# Varying an antibody Fv against the nickel metallochaperone HypA

A surface that mixes charged and nonpolar groups poses a chemical problem: a binder must displace water from the greasy parts without leaving the polar ones unpartnered. This site on the hydrogenase maturation nickel metallochaperone HypA is such a surface, with a helix lying beside a stretch of strand and loop. All structures and binding outcomes here were computed, and no laboratory measurement backs them.

Target sequence: MHDTFLNERIYEALLELCQKNKILKLNKVNIVVNMDSHISENSLREYFGERNNKIFGNWTEIIVEKQDVGKLNAVIKSIEGESSNE

Starting Fv: VH: EVQLVESGGGLVKPGGSLRLSCAASGFTFSTYIMHWVRQTPEKRLEWVATIFNNPSVTYFPDSVKGRFTISRDNAKNSLYLQMNSLRAEDTAVYYCARERKDLGYLRTNVFEVWGQGTTVTVSS VL: DIVMTQTPLSLSVTPGQPASISCKSSQRLVDSDGNGYVNWYLQKPGQSPQLLIYYVSNRASGVPDRFSGSGSGTDFTLKISRVEAEDVGVYYCMQGLGPSATFGGGTKVEIK

This is the structural model for those sequences.
Amino acid sequence: MHDTFLNERIYEALLELCQKNKILKLNKVNIVVNMDSHISENSLREYFGERNNKIFGNWTEIIVEKQDVGKLNAVIKSIEGESSNE
Amino acid sequence: EVQLVESGGGLVKPGGSLRLSCAASGFTFSTYIMHWVRQTPEKRLEWVATIFNNPSVTYFPDSVKGRFTISRDNAKNSLYLQMNSLRAEDTAVYYCARERKDLGYLRTNVFEVWGQGTTVTVSS
Amino acid sequence: DIVMTQTPLSLSVTPGQPASISCKSSQRLVDSDGNGYVNWYLQKPGQSPQLLIYYVSNRASGVPDRFSGSGSGTDFTLKISRVEAEDVGVYYCMQGLGPSATFGGGTKVEIK
Repeated sequence: MHDTFLNERIYEALLELCQKNKILKLNKVNIVVNMDSHISENSLREYFGERNNKIFGNWTEIIVEKQDVGKLNAVIKSIEGESSNE
Repeated sequence: EVQLVESGGGLVKPGGSLRLSCAASGFTFSTYIMHWVRQTPEKRLEWVATIFNNPSVTYFPDSVKGRFTISRDNAKNSLYLQMNSLRAEDTAVYYCARERKDLGYLRTNVFEVWGQGTTVTVSS
Repeated sequence: DIVMTQTPLSLSVTPGQPASISCKSSQRLVDSDGNGYVNWYLQKPGQSPQLLIYYVSNRASGVPDRFSGSGSGTDFTLKISRVEAEDVGVYYCMQGLGPSATFGGGTKVEIK
């Protein structure tokens, strides 16, 4: 099942976190979703593949963990990537 | 200073059309979800449209779905509401609103910043 | 659609006295980890609405600490510990469980 609202919220939050942390290429993201969520690595990768940006895409490792984090919500737990100036 | 300024309101006959504009300033417009909310003459508040940073992602209540269209021009820091097939019950003050940015609570809507409103009157 | 029912419809309050406004939702708006989807707005005379409280109990920037929100399940409350003249206006609760949003009917607060 596609949850377009939550998928787009995740996409936009991830883009902003990368920009705030000066990440030019995102290698890995860990996302926590609620236990009953239909969001998965595959569903996010499919959704992200419909978008066009240079920071994350098909090279990005997406890890989705299921936890009790609130109904239909999601949390970006961690990001790893290549930054512009470390 | 963050500002939202609506324009384009006026008197229109039932079945007519009107396009509202909202000029944004003082923030990075392209990174915010934006909304339209209206206030009826009875002072009820009603949400009428949402548009994401990705302008192809939009939401409407059933009361206006199919009649209203929301769009944005991020280069001009502008939000638009195209209202077609207008009815008497669409008479209201129309506000644009900016969503509160939250990277942790992703399933919520919080109308953090409101414009001054523009009045639409649909009358014979 | 989620219905938000506000009571009372109006309040007339002596300055310095407390005020309490109730909002009841047609479905649960607080989840098992305490996340809530209820916001409160104030519309002062002649002004547009402004955010007061988000996520049930968080005060928006610049909102005095005499305003507090609480609630659980379907029952939500806005309290003003000591009403001042500047607090006059119409208060609205809202459910913000995206993508939709639904407002309560409003509570007019006046000074005696």

Binder residues are marked HC (heavy chain) or LC (light chain), and unmarked residues belong to the target. Numbering runs sequentially along each chain rather than by an antibody scheme. Each round began from the running best, initially the starting Fv.

## Round 1: HC G104->Q

HC G104, in CDR-H3, only grazed the target's N73, A74 and V75. According to the prediction, the glutamine variant bound better than the running best, and the mutation was carried forward. Glutamine also made only glancing contact, with A74 and V75, leaving the gain unexplained.

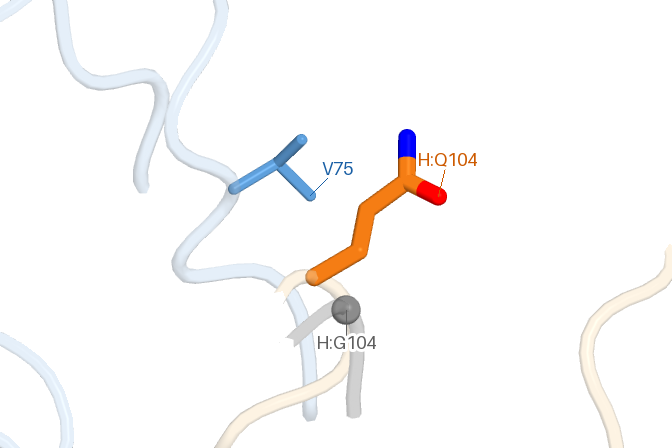
HC G104->Q near target V75, with the old side chain gray, the new one orange and target residues blue. The close-ups each come from a single predicted structure, whose polar contacts are dashed; the discussion ignores those that don't recur across predictions.

## Round 2: LC Y37->W

LC Y37, in CDR-L1, brushed the target's loop at K71 and L72. Here tryptophan kept predicted binding steady and was not retained. It rested against G70 and K71, while a hydrogen bond from the HC N53 backbone to E12 disappeared, so gains and losses may have cancelled.

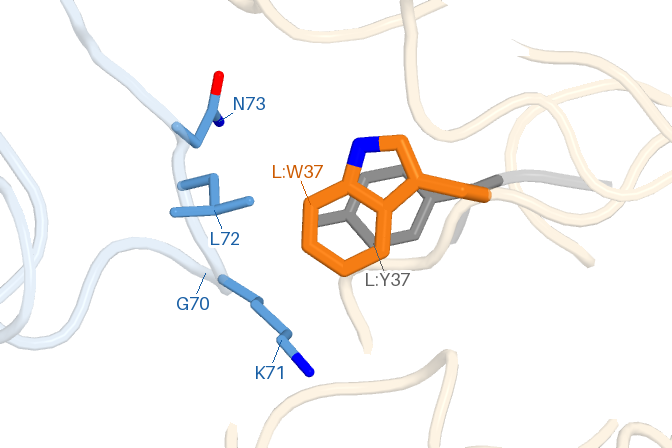
LC Y37->W beside target G70, K71, L72 and N73.

## Round 3: HC F52->R/HC D102->T/LC P99->N

HC F52, in CDR-H2, covered the helix residues F5, E8, R9 and E12. HC D102, in CDR-H3, scarcely reached R9, and LC P99, in CDR-L3, lay against F5. The variant's computed affinity was far lower than that of the running best. No reliable binding arrangement emerged. An arginine near R9 may have been repelled, but no single mutation could be blamed.

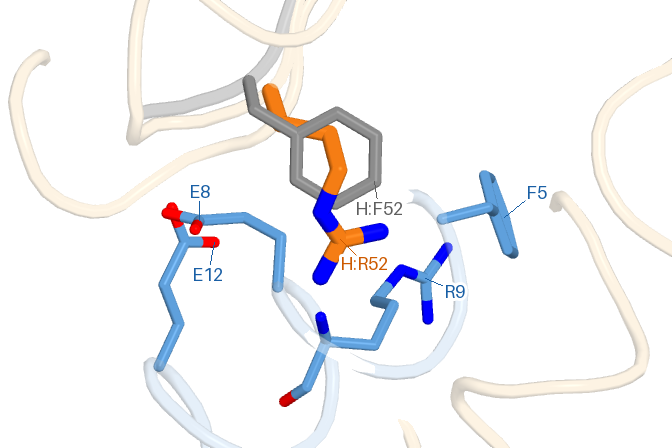
HC F52->R laid onto the earlier design's pose, with target F5, E8, R9 and E12.

## Round 4: HC T108->P

HC T108, in CDR-H3, hydrogen-bonded to R9 through its backbone. Judged against the running best, the proline variant's modelled hold was firmer, and it became the running best. Proline met F5, HC L103 reached K20, HC Y105 met V75, and HC Q104 formed a backbone hydrogen bond with I76. Proline's restricted backbone may have settled the loop along the target's strand, outweighing lost contacts with R9 and D3.

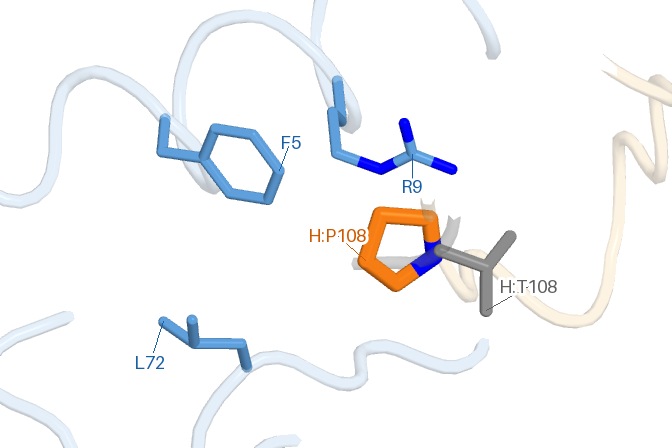
HC T108->P with target F5, R9 and L72.

## Round 5: HC F52->L/HC L106->T/HC R107->H

HC F52 touched F5, E8 and R9. In CDR-H3, HC L106 sat among I10, A13, A74 and I76, while HC R107 contacted N73 and bonded to R9 through its backbone. Against the target, the variant was predicted to perform far worse than the running best. It could not be placed with confidence, perhaps because several supports had changed together.

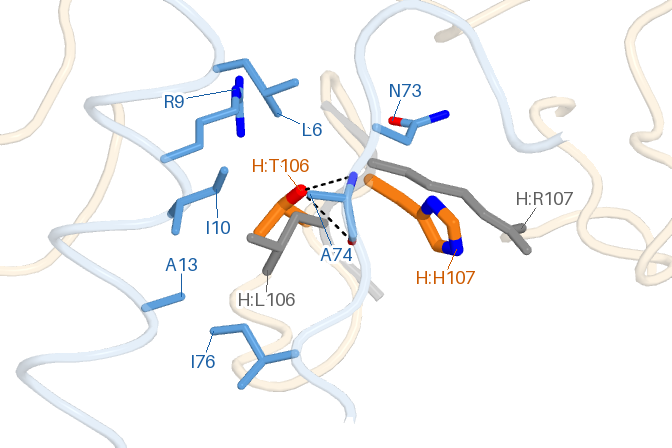
HC L106->T/HC R107->H with target L6, R9, I10, A13, N73, A74 and I76.

## Round 6: HC N54->Y

HC N54, in CDR-H2, lay against E8, and its backbone bonded to E12. Predicted binding deteriorated after the mutation. Tyrosine still touched E8, but the bond to E12 vanished and the Fv shifted, suggesting that the ring fitted poorly in the earlier arrangement.

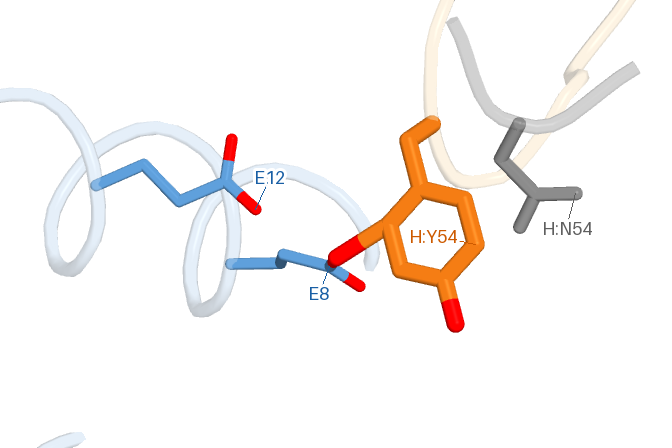
HC N54->Y near target E8 and E12, with the old binder laid onto the new pose.

## Round 7: HC Q104->G

HC Q104 now shared a backbone hydrogen bond with I76. According to the prediction, the variant with glycine restored bound about as well as the running best, so glutamine stayed. Glycine made the same bond, which needs no side chain. Glutamine's earlier advantage apparently mattered little once HC P108 was present.

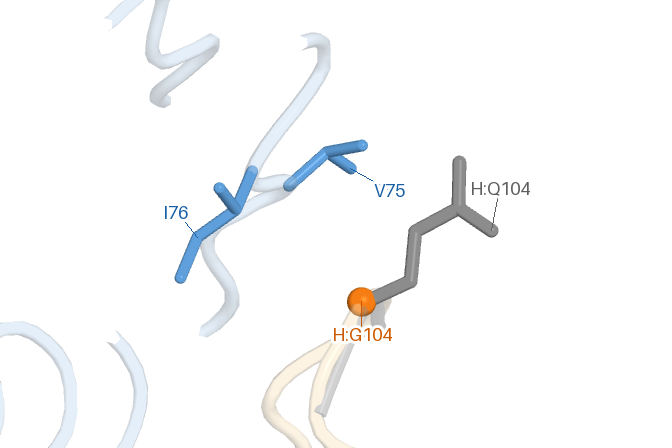
HC Q104->G beside target V75 and I76.

## Round 8: HC L103->N

HC L103, in CDR-H3, lay along the helix against A13, E16, L17 and K20. Here asparagine lowered predicted binding. In a shifted pose, it hydrogen-bonded to R9 and E16 but lost K20. Polar groups must shed water to form such bonds, so these probably did not repay the loss of leucine's nonpolar surface.

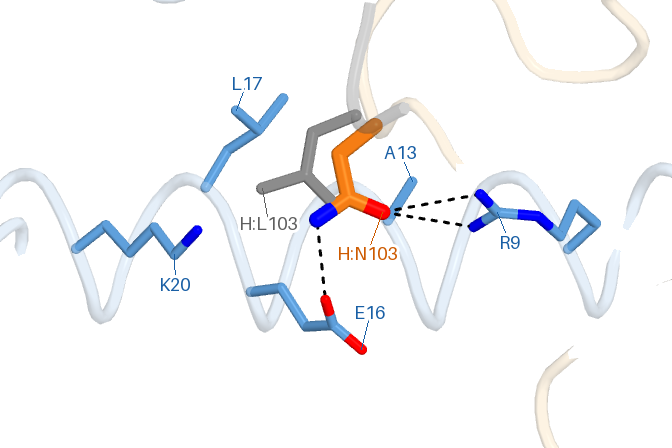
HC L103->N with target R9, A13, E16, L17 and K20.

## Round 9: HC F52->Y

The HC F52 ring rested on F5, E8 and R9, and this mutation added only a hydroxyl. In the model, the variant's affinity seemed lower than that of the running best. Tyrosine kept F5 and R9 but left E8, and its CDR-H2 neighbours lost contacts with E8 and E12. Accommodating the hydroxyl may have displaced the loop.

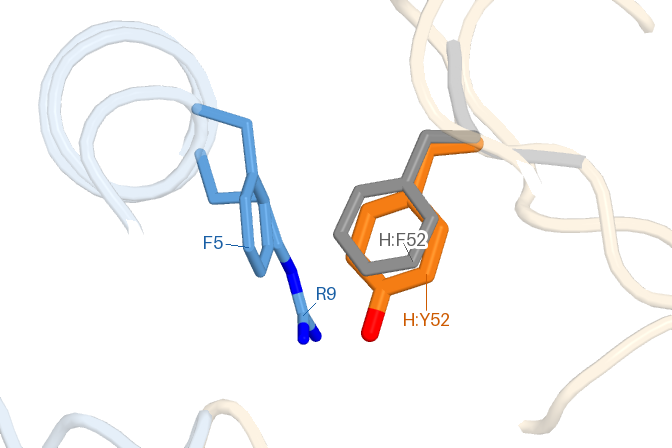
HC F52->Y near target F5 and R9, with the old binder laid onto the new pose.

## Round 10: HC K101->N

HC K101, in CDR-H3, formed a salt bridge with E16. Judged against the running best, the asparagine variant's predicted hold was looser. Asparagine found no lasting partner on the target, and the Fv moved. It probably lacked both the reach and the charge to engage E16.

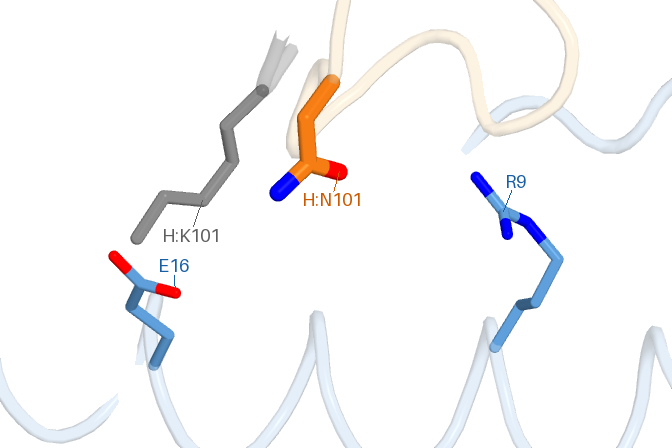
HC K101->N with target R9 and E16.

## Round 11: HC L106->R

HC L106 occupied the space between I10 and A13 on the helix and A74 and I76 opposite. The arginine variant was predicted to perform far worse than the running best. No dependable pose was found, plausibly because this nonpolar recess could not house a long, charged side chain.

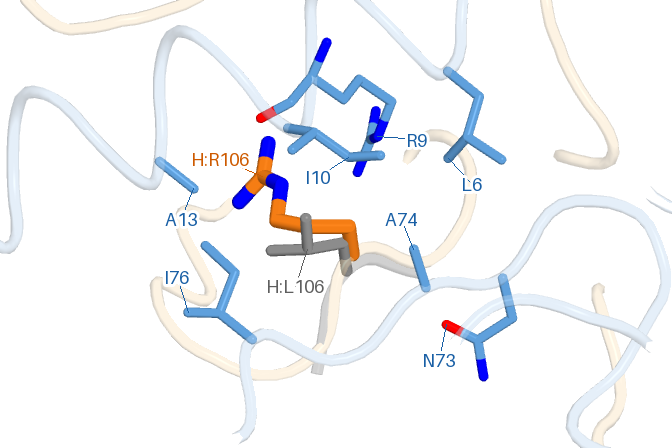
HC L106->R with target L6, R9, I10, A13, N73, A74 and I76.

## Round 12: HC E99->T

HC E99, at the base of CDR-H3, formed a salt bridge with R9. Modelled binding deteriorated sharply with threonine, and the variant's placement was uncertain. Removing the acid may have left R9 without a countercharge, or disturbed the loop's shape.

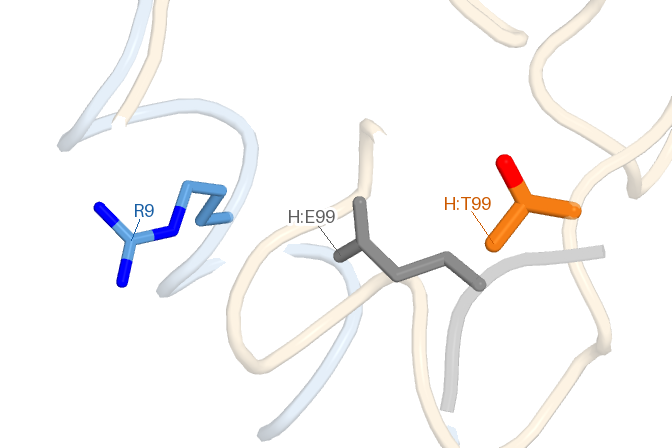
HC E99->T beside target R9.

## Round 13: HC Y59->V/LC Y37->Q/LC G98->Y

HC Y59, in CDR-H2, touched F5 and bonded to its backbone. LC Y37 hydrogen-bonded to N73, and LC G98, in CDR-L3, skimmed F5 and L72. According to the prediction, the variant bound much like the running best, and it was not adopted. Valine still met F5 and glutamine grazed N73, but both hydrogen bonds were gone. The new tyrosine leaned on L72, possibly compensating.

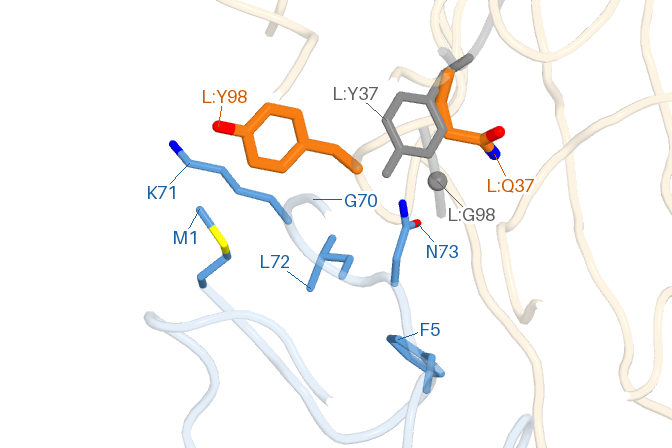
LC Y37->Q/LC G98->Y with target M1, F5, G70, K71, L72 and N73.

## Round 14: HC L106->S

Besides touching I10, A13, A74 and I76, HC L106 paired its backbone with that of A74. Here serine lowered computed binding. It preserved that pairing and hydrogen-bonded to R9, but lost I10, A13 and I76. A small polar residue apparently fitted where arginine had not, yet left the recess underfilled.

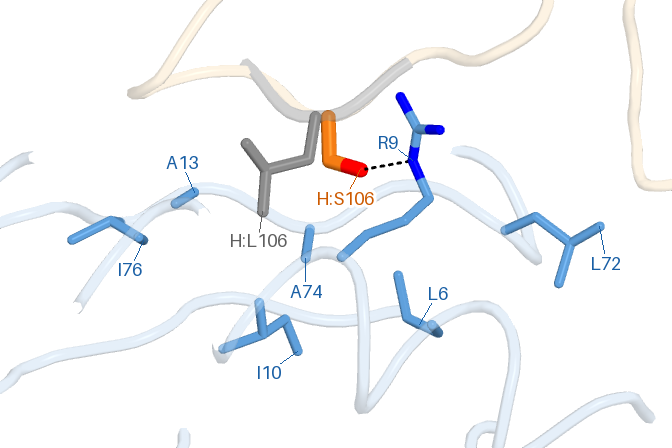
HC L106->S with target L6, R9, I10, A13, L72, A74 and I76.

## Round 15: HC Q104->F/HC P108->W/LC Y37->T

HC Q104 held I76 through its backbone, HC P108 touched F5, and LC Y37 bonded to N73. The variant's predicted affinity was higher than that of the running best, and all three mutations were carried forward. Phenylalanine kept the backbone bond while covering L17 and I76, tryptophan lay against L72, and threonine made no persistent contact.

Added nonpolar burial was a likely cause, although no mutation was tested alone. The Fv also shifted, giving up some contacts with E8 and E12 as in rounds 6, 8 and 10, so those losses were not a dependable guide to the outcome.

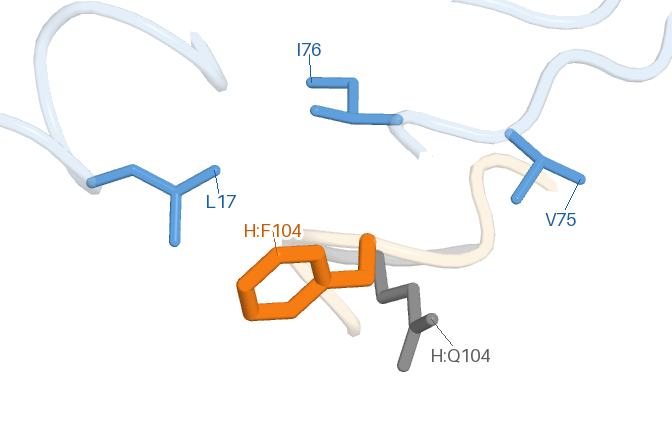
HC Q104->F with target L17, V75 and I76.

## Round 16: HC L103->I

HC L103 still touched A13, E16, L17 and K20. Judged against the running best, the isoleucine variant's modelled hold was far looser. Isoleucine lost only K20, and HC E99 regained its salt bridge with R9. Branching nearer the backbone may have strained the fit, but the contacts did not explain so large a drop.

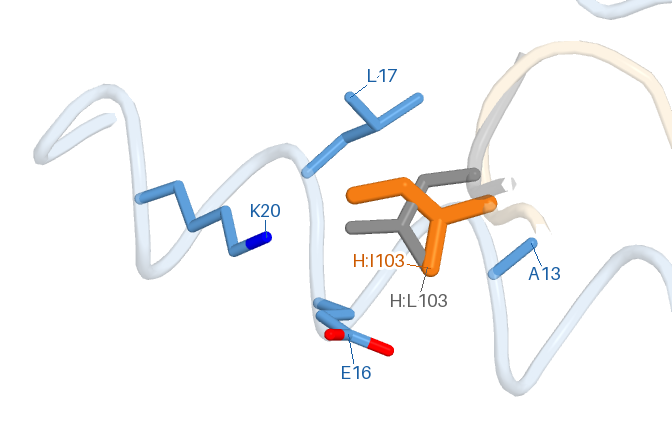
HC L103->I with target A13, E16, L17 and K20.

## Round 17: HC L103->D

Aspartate replaced the same leucine, which lay against A13, E16, L17 and K20. The variant was predicted to perform far worse than the running best, and no trustworthy complex emerged. A carboxylate here would probably be costly to bury and repelled by E16.

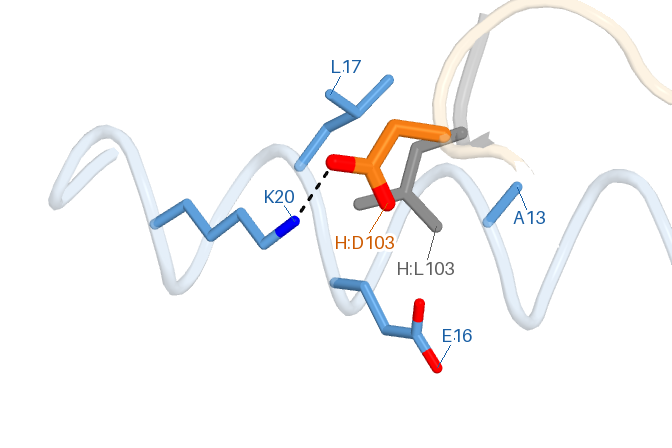
HC L103->D with target A13, E16, L17 and K20.

## The resulting Fv: HC G104->F/HC T108->W/LC Y37->T

The best design overall came from round 15 and was predicted to bind far better than the starting Fv. In its confidently modelled interface, CDR-H3 bridged the helix and strand, CDR-H2 covered F5, E8, R9 and L72, and LC S32 hydrogen-bonded to the backbone of D68.

Final Fv: VH: EVQLVESGGGLVKPGGSLRLSCAASGFTFSTYIMHWVRQTPEKRLEWVATIFNNPSVTYFPDSVKGRFTISRDNAKNSLYLQMNSLRAEDTAVYYCARERKDLFYLRWNVFEVWGQGTTVTVSS VL: DIVMTQTPLSLSVTPGQPASISCKSSQRLVDSDGNGTVNWYLQKPGQSPQLLIYYVSNRASGVPDRFSGSGSGTDFTLKISRVEAEDVGVYYCMQGLGPSATFGGGTKVEIK

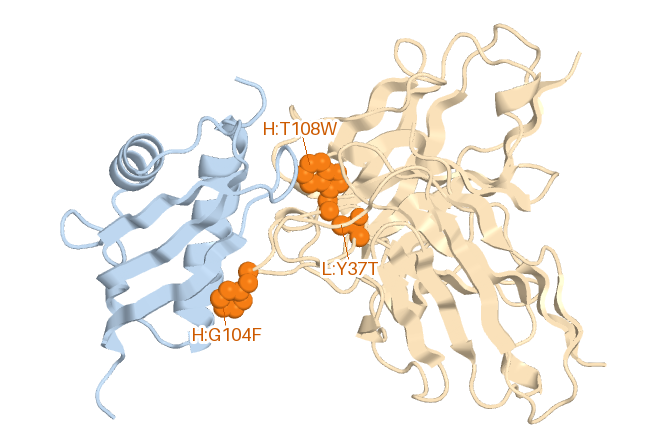
The whole final complex, with the target pale blue, the binder pale orange and side chains that differ from the start as orange spheres.

## What HypA wants from a binder

The predictions favored a CDR-H3 that lays nonpolar side chains between the target's helix and strand while pairing its backbone with A74 and I76. Leucine was the best residue tried at both HC 103, against A13, E16, L17 and K20, and HC 106, among I10, A13, A74 and I76. Aromatic residues at HC 104 and HC 108 extended that coverage, though they were favored only as a set with LC T37.

Around this core, the predictions preferred complementary charges, with HC E99 near R9 and HC K101 opposite E16. They also favored phenylalanine over tyrosine at HC 52, against F5 and R9, whereas LC 37 appeared tolerant of change.

The changes to avoid were polar or charged replacements for either leucine, isoleucine at HC 103, tyrosine at HC 54, and removal of either complementary charge. In these models, new hydrogen bonds did not make up for the loss of a well-fitted leucine.